Q: How does a small helical protein grip a surface where aromatic and aliphatic side chains lie among charged ones, beside a loop with exposed backbone? That is the problem posed by this site on a eumetazoan Suppressor of forked domain-containing protein.

The target sequence is MAAMPPEQVGYVPDKLKKAEKRIRTQSYDTEAWSVLIRDSQMKPIENARPVYEQLVEQFPTSGKYWRIYIEQEVI

The starting minibinder is QSLLDRFLAKLPLSSLSPRFKRLLQAAFSSFSATDPSPERRVDFKEDLADAVVKVLERSGGGSKASTKKIRRAVRRPIREFLRELQ

Backbone model:
Amino acid sequence: MAAMPPEQVGYVPDKLKKAEKRIRTQSYDTEAWSVLIRDSQMKPIENARPVYEQLVEQFPTSGKYWRIYIEQEVI
Amino acid sequence: QSLLDRFLAKLPLSSLSPRFKRLLQAAFSSFSATDPSPERRVDFKEDLADAVVKVLERSGGGSKASTKKIRRAVRRPIREFLRELQ
Repeated sequence: MAAMPPEQVGYVPDKLKKAEKRIRTQSYDTEAWSVLIRDSQMKPIENARPVYEQLVEQFPTSGKYWRIYIEQEVI
Repeated sequence: QSLLDRFLAKLPLSSLSPRFKRLLQAAFSSFSATDPSPERRVDFKEDLADAVVKVLERSGGGSKASTKKIRRAVRRPIREFLRELQ
């Protein structure tokens, strides 16, 4: 009965879902963004890049967020 | 724009990847478009300089000796970068 994969694509922990909902409601919610950033830093850059692009689009004046993005992209 | 390019040209490893340079240029351009205050300009440039130093340190293998060497070499370029206003 190996027709059903043991790993489900798209499963996201409740903490990530709550943070994403908070950002859709309050786009400047930095606590919610910190959850997404922490998660993204555990992923390959290819999978995390969309989050970093949204981050710097929302906070274009944050040198800290640009630094995080740049550091992850070049490794 | 030309300020960032002058800074990058003074770094000890001029072979920084084109991808890294493009991201730095995008960051600087995006930030400048918001017409930031002088204080925010300095803070932003400090964060960019920190990113550059970390990338250089990583390319040097991460040893304490290479890190010390890199930080000594970039000290003056960073000071000049932070001092110049746009």

A: The binder lays helix 2 along the target's W66, Y69, I70, E73 and V74. Helix 3 runs past the target's G63, R67 and E71, and the connecting loop meets its T61. All structures and binding effects here are computed, and none has been tested experimentally. Each step edits the template, meaning the best binder so far.

Q: Is A27->S, in helix 2, predicted to strengthen binding?

A: No, predicted binding gets weaker. The alanine rests against the target's W66, and with serine the complex cannot be modelled reliably. A hydroxyl probably suits that aromatic face less well than a plain methyl.

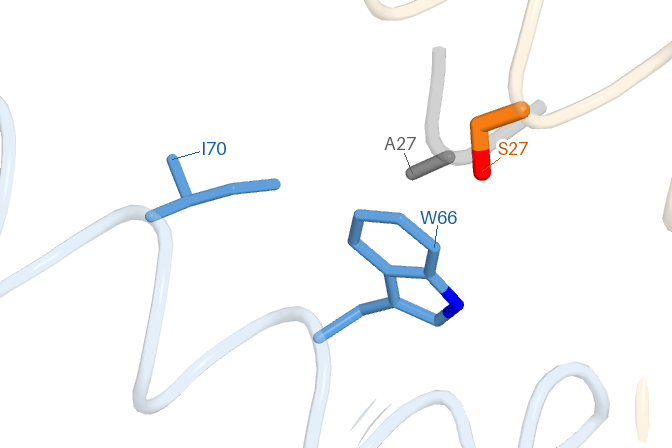
A27->S overlaid on the template's pose near target W66 and I70, with the old side chain gray, the new one orange and target residues blue. Throughout, dashed lines are the polar contacts of just the one model drawn; the text follows the consensus of the predictions, so the two can differ.

Q: Characterise the predicted outcome of A51->K, in helix 3.

A: Binding is predicted to be greatly impaired. The alanine sits against the target's R67, while the lysine variant finds no dependable docking arrangement. Bringing a positive charge up to that arginine is a plausible cause.

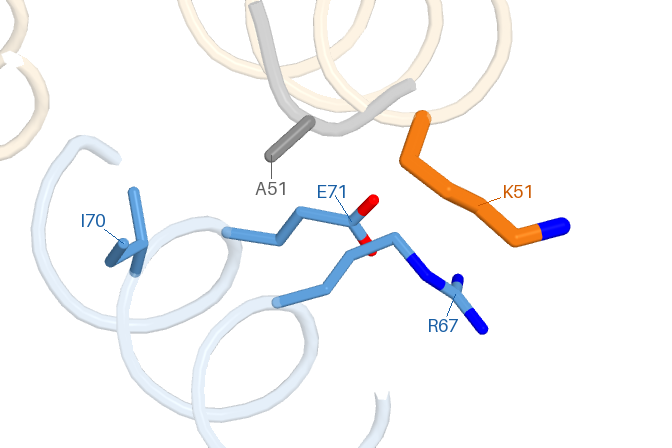
A51->K overlaid on the template's pose beside target R67, I70 and E71.

Q: Does L24->E, in helix 2, improve the modelled fit?

A: No, predicted binding worsens sharply. The leucine only grazes the target's I70, yet glutamate leaves the binder's placement uncertain. A carboxylate may be costly to bury there, or the leucine may support the binder's own fold.

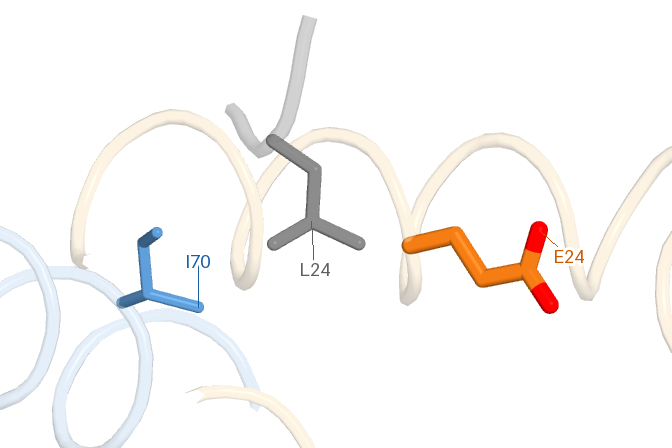
L24->E overlaid on the template's pose near target I70.

Q: Would R40->K, in helix 3, be expected to mature affinity?

A: No, predicted affinity stays about flat. Arginine hydrogen-bonds to the target's T61, including its backbone, whereas lysine makes no lasting contact. Those bonds seem to add little, perhaps because water can replace them. The template keeps arginine.

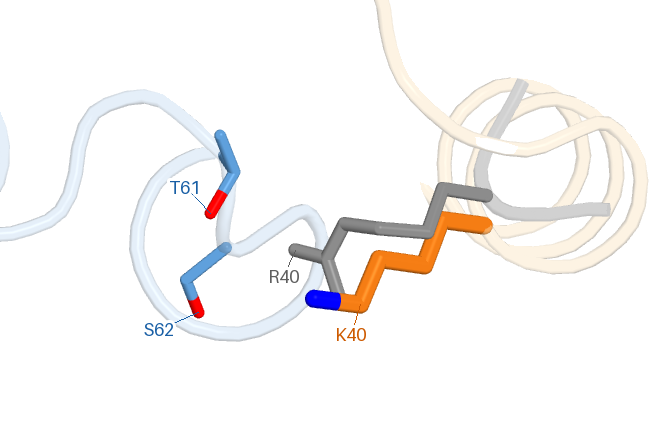
R40->K beside target T61 and S62.

Q: Does A51->Q strengthen binding in the model?

A: No, modelled binding weakens, though less than with lysine. Alanine's contact with the target's R67 again gives way to an unreliable complex. Glutamine is neutral, so charge cannot be the whole story, and a long polar side chain may itself be unsuitable.

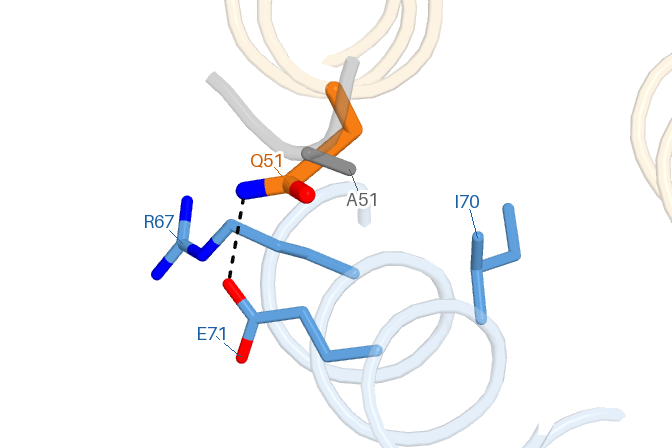
A51->Q near target R67, I70 and E71.

Q: What is the predicted outcome of D47->N, in helix 3?

A: Predicted binding improves greatly, and this variant becomes the template. Aspartate touches the target's G63, hydrogen-bonds to the K64 backbone and forms a salt bridge with R67. Asparagine gives up those polar links and nestles against G63, K64 and R67. Elsewhere, the binder's D43 gains a hydrogen bond to the target's G63 backbone, and binder P36 reaches target T61, while binder R40 loses hydrogen bonding there. A neutral amide is probably cheaper to shield from water than a carboxylate, while remaining polar enough for this spot.

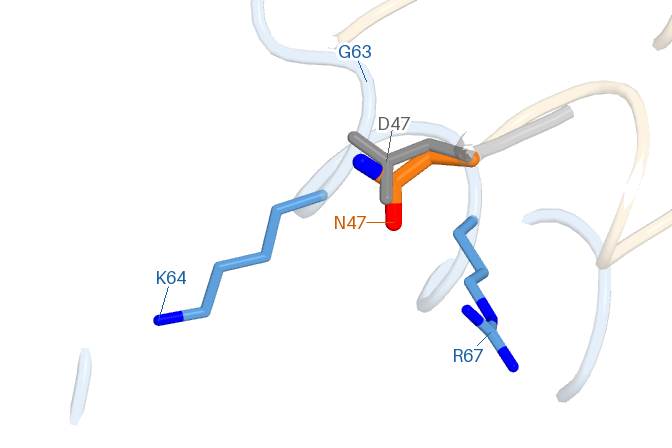
D47->N among target G63, K64 and R67.

Q: Does P36->H, in the loop between helices 2 and 3, improve modelled complementarity?

A: Yes, predicted binding improves, and H36 joins N47 in the template. Both proline and histidine lie against the target's T61, so the contacts do not explain the gain. A ring with polar nitrogens may suit the threonine's partly polar surface.

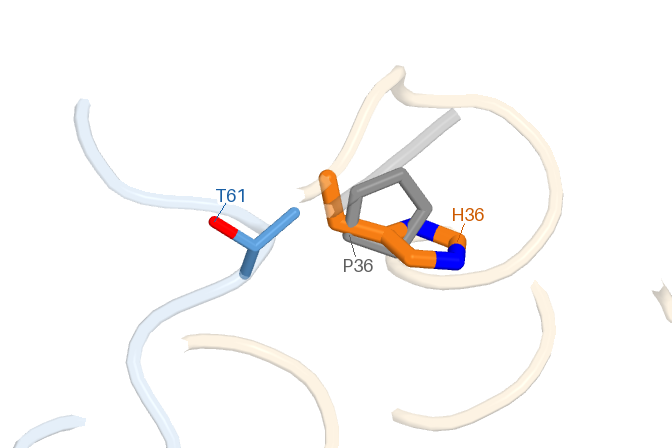
P36->H beside target T61.

Q: Would A27->Y be an affinity-maturing edit, by prediction?

A: No, it is predicted to erode affinity. Tyrosine keeps alanine's contact with the target's W66 and adds I70. The binder's S30 also reaches W66, and its N47 hydrogen-bonds to target R67. However, binder F31 and H36 leave target T61, and binder T34 leaves target P60. The large ring seems to prise the loop end of the interface away.

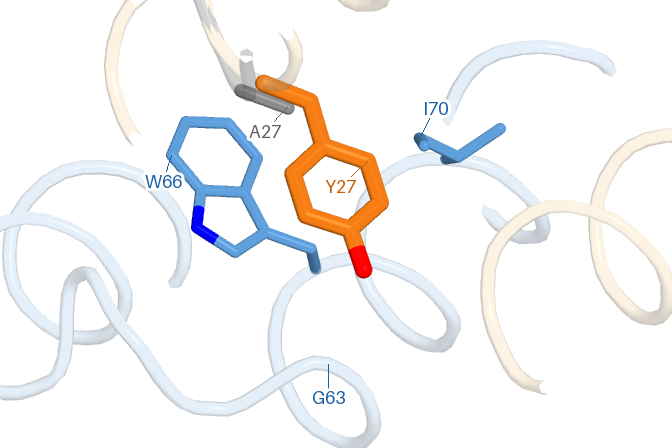
A27->Y near target G63, W66 and I70.

Q: Is K54->F, in helix 3, expected to strengthen binding?

A: No, predicted binding stays about the same. Lysine lies along the target's E71 and forms a salt bridge with it. Phenylalanine touches E71 and I75 without that bridge, while binder F20 loses target V74. Either the changes offset each other or the position matters little. Lysine stays.

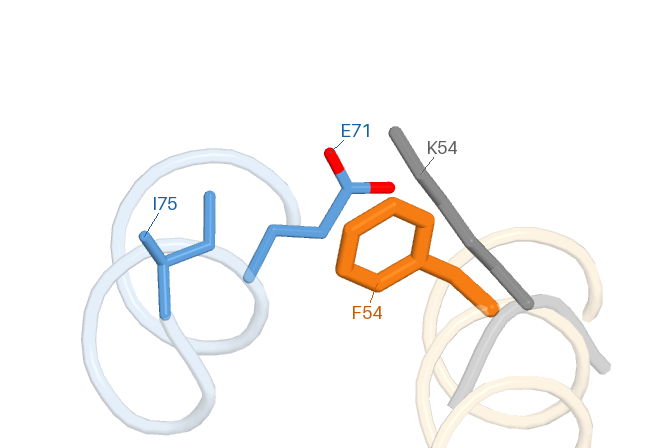
K54->F beside target E71 and I75.

Q: Characterise the modelled effect of S66->P, in the binder's helix 4.

A: Predicted binding is essentially unchanged. Neither side chain keeps a contact with the target. Proline can disrupt a helix, but any disturbance here appears not to reach the interface. Serine is retained.

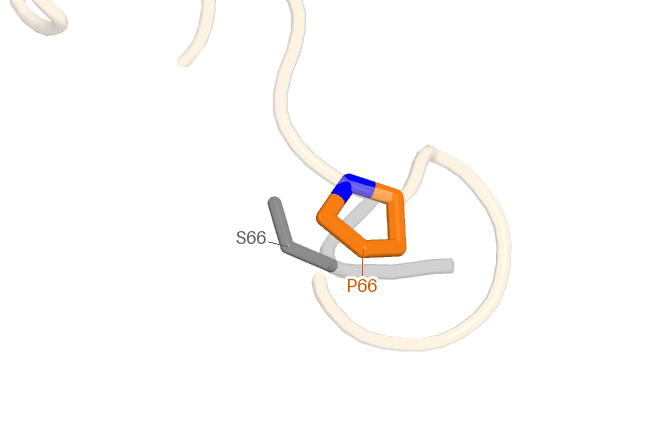
S66->P in the binder, with no target residue close enough to be drawn.

Q: Does K54->S improve the predicted fit to the target?

A: No, modelled binding hardly moves, so lysine remains. Serine only brushes the target's E71, giving up both the close contact and the salt bridge. With nothing evident to compensate, this suggests the ion pair contributes little.

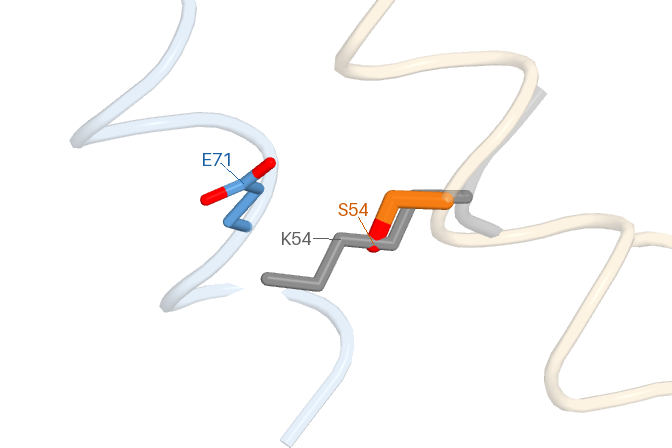
K54->S beside target E71.

Q: Would L48->Y, in helix 3, be predicted to mature affinity?

A: No, computed affinity erodes badly. Leucine lightly touches the target's G63, W66 and I70. Tyrosine presses on I70, and binder R19 meets target R49, but the binder's H36, F44 and D50 lose their contacts with target T61, W66 and R67, respectively. The ring probably overfills the space and displaces its neighbours.

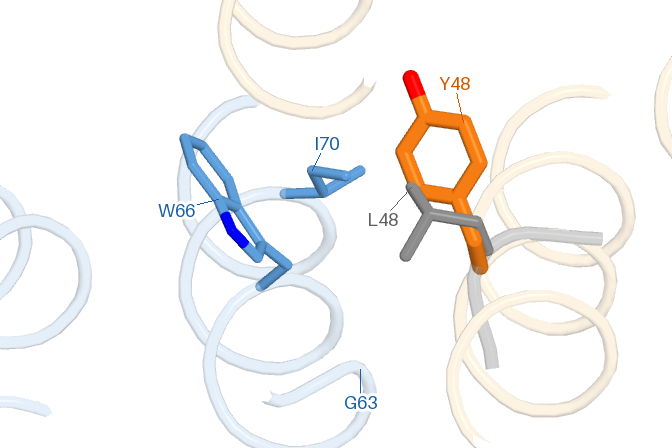
L48->Y near target G63, W66 and I70.

Q: Does N47->L strengthen modelled binding?

A: No, predicted binding gets much weaker. Leucine meets the target's G63, K64 and R67 just as asparagine does, although binder D50 slips off R67. The contacts alone hardly account for so large a drop. Since asparagine outperforms both aspartate and leucine, this spot seems to want polarity without charge.

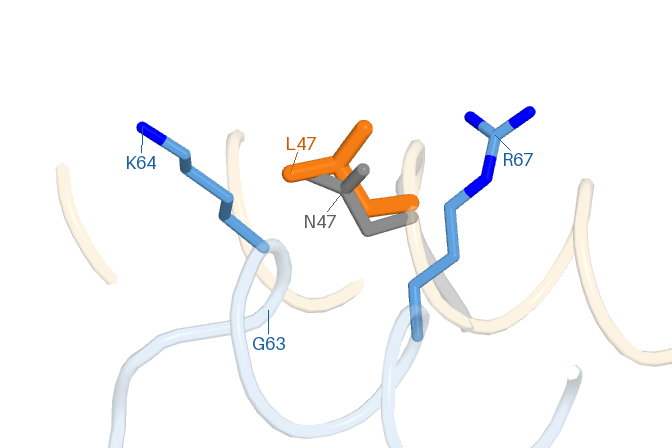
N47->L among target G63, K64 and R67.

Q: How is L23->W, in helix 2, predicted to fare?

A: Predicted binding is severely impaired. In the template, leucine fits among the target's W66, Y69, I70 and E73. With tryptophan, no trustworthy arrangement of the complex emerges. The rigid indole is probably too bulky for that hollow.

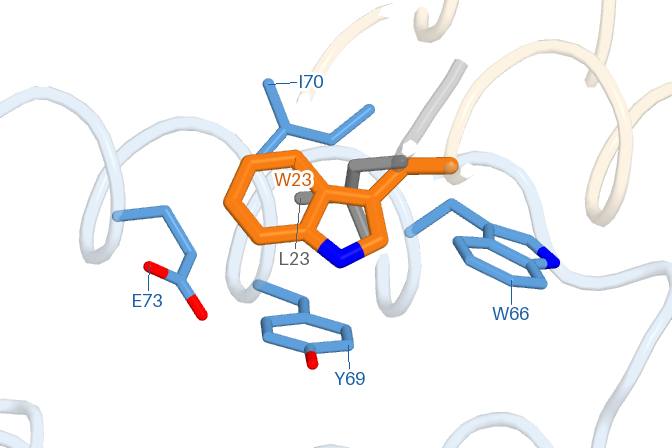
L23->W among target W66, Y69, I70 and E73.

Q: Does K54->R improve complementarity in the model?

A: No, predicted binding is about the same, and the template is unchanged. Arginine preserves lysine's contact and salt bridge with the target's E71, but brings its charge near target R67. Given that phenylalanine and serine also make little difference, the position looks permissive.

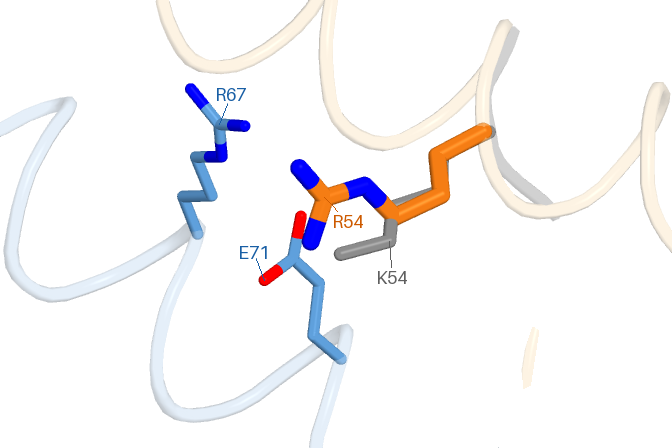
K54->R near target R67 and E71.

Q: Would F44->L, in helix 3, be expected to mature affinity?

A: No, predicted affinity falls steeply. Phenylalanine rests against the target's W66, whereas leucine merely skims G63. Binder L48 picks up contact with W66, but binder H36 loses target T61. The smaller side chain apparently cannot replace the meeting of aromatic rings, which may also help position the loop.

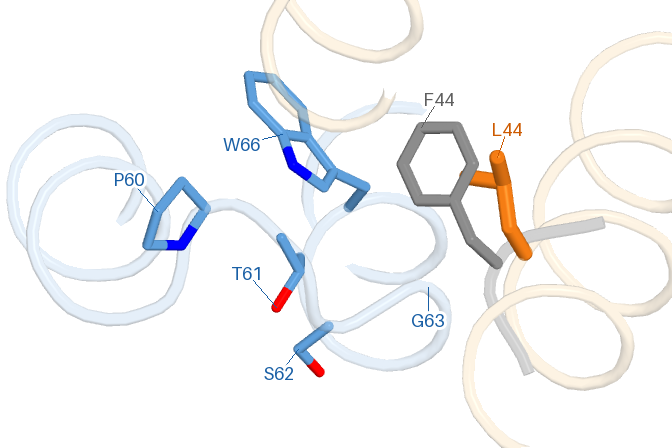
F44->L near target P60, T61, S62, G63 and W66.

Q: Is A51->F predicted to strengthen binding?

A: No, modelled binding stays about level, so alanine is kept. Phenylalanine extends the contact from the target's R67 to I70, E71 and V74, and binder L48 gains target W66 and R67. Against that, binder D50 loses its contact and salt bridge with R67, and binder K54 shifts from target E71 toward R67's like charge. Gains and losses may cancel. Size alone therefore seems an unlikely explanation for the earlier lysine and glutamine results, which points to their polar ends.

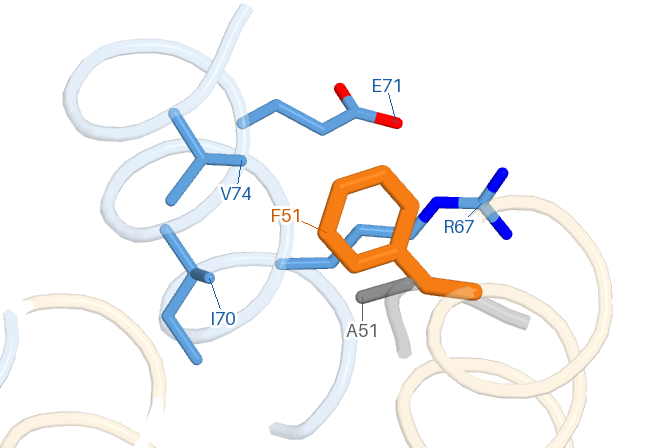
A51->F near target R67, I70, E71 and V74.

Q: Characterise the computed outcome of L23->F.

A: Binding is predicted to be impaired, though less than with tryptophan. Phenylalanine retains the target's Y69 and E73 but loses leucine's hold on W66 and I70. In helix 3, the binder's K54 and V55 gain target I75, while its A51 leaves target R67 and K54 no longer lies against E71. A flat ring seems to seat less well here than a branched aliphatic side chain.

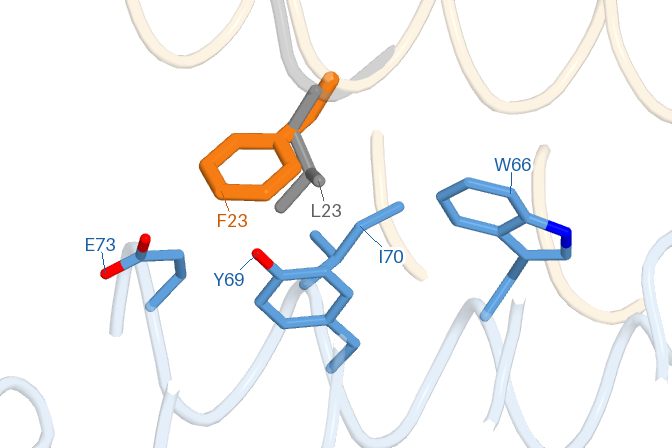
L23->F among target W66, Y69, I70 and E73.

Q: Does H36->F improve the modelled fit?

A: No, predicted binding worsens greatly. Phenylalanine touches the target's T61 as histidine does, and binder R40 gains a hydrogen bond there. But binder F31 loses T61, and binder T34 loses target P60. The larger, wholly nonpolar ring may unsettle the loop, so aromaticity alone is unlikely to explain histidine's advantage.

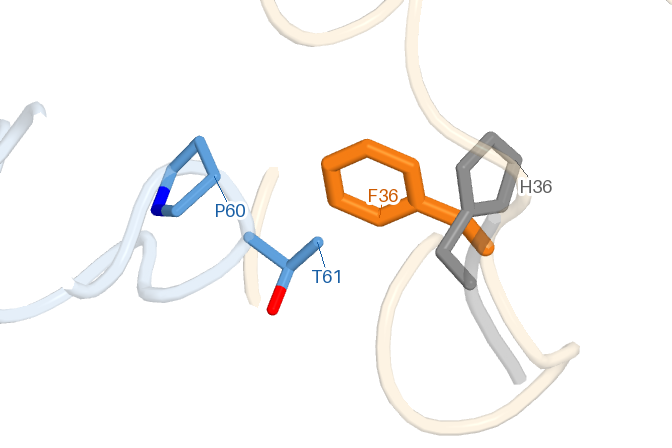
H36->F beside target P60 and T61.

Q: Which design comes out best overall?

A: The one carrying D47->N and P36->H. It is predicted to bind far better than the starting binder, and its interface is modelled with confidence.

Its sequence is QSLLDRFLAKLPLSSLSPRFKRLLQAAFSSFSATDHSPERRVDFKENLADAVVKVLERSGGGSKASTKKIRRAVRRPIREFLRELQ

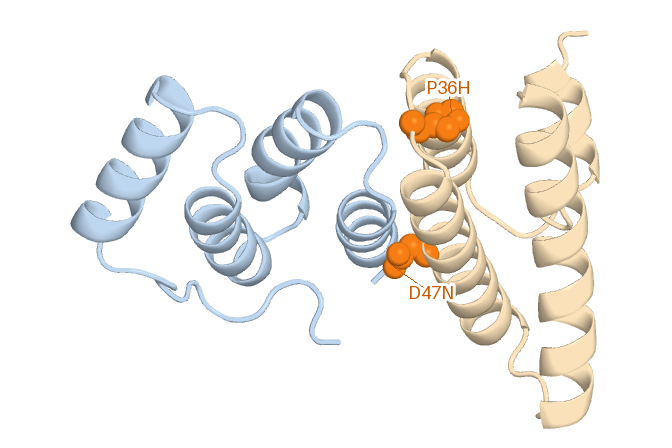
The final complex, with the target pale blue, the binder pale orange and the side chains that differ from the start as orange spheres.

Q: What does this target want from a binder?

A: The predictions favor a closely fitted nonpolar core around the target's W66 and I70. On the binder, that means branched L23, small A27 and aromatic F44, with leucines at 24 and 48 alongside. Binder F20 and V55 cover target V74, though neither is tested by an edit.

At the more polar end, the predictions favor a neutral amide at binder position 47, against target G63, K64 and R67. They also favor histidine at binder 36, with the loop staying close to target P60 and T61. Binder 51 accepts alanine or phenylalanine, binder 54 tolerates varied side chains, and lysine can stand in for arginine at binder 40.

The edits to avoid on the binder are large rings at 23, 27 and 48, leucine at 44 or 47, phenylalanine at 36, and polar replacements like those tried at 24, 27 and 51. Across these models, a snug fit that keeps the loop seated appears to matter more than added bulk or any one salt bridge.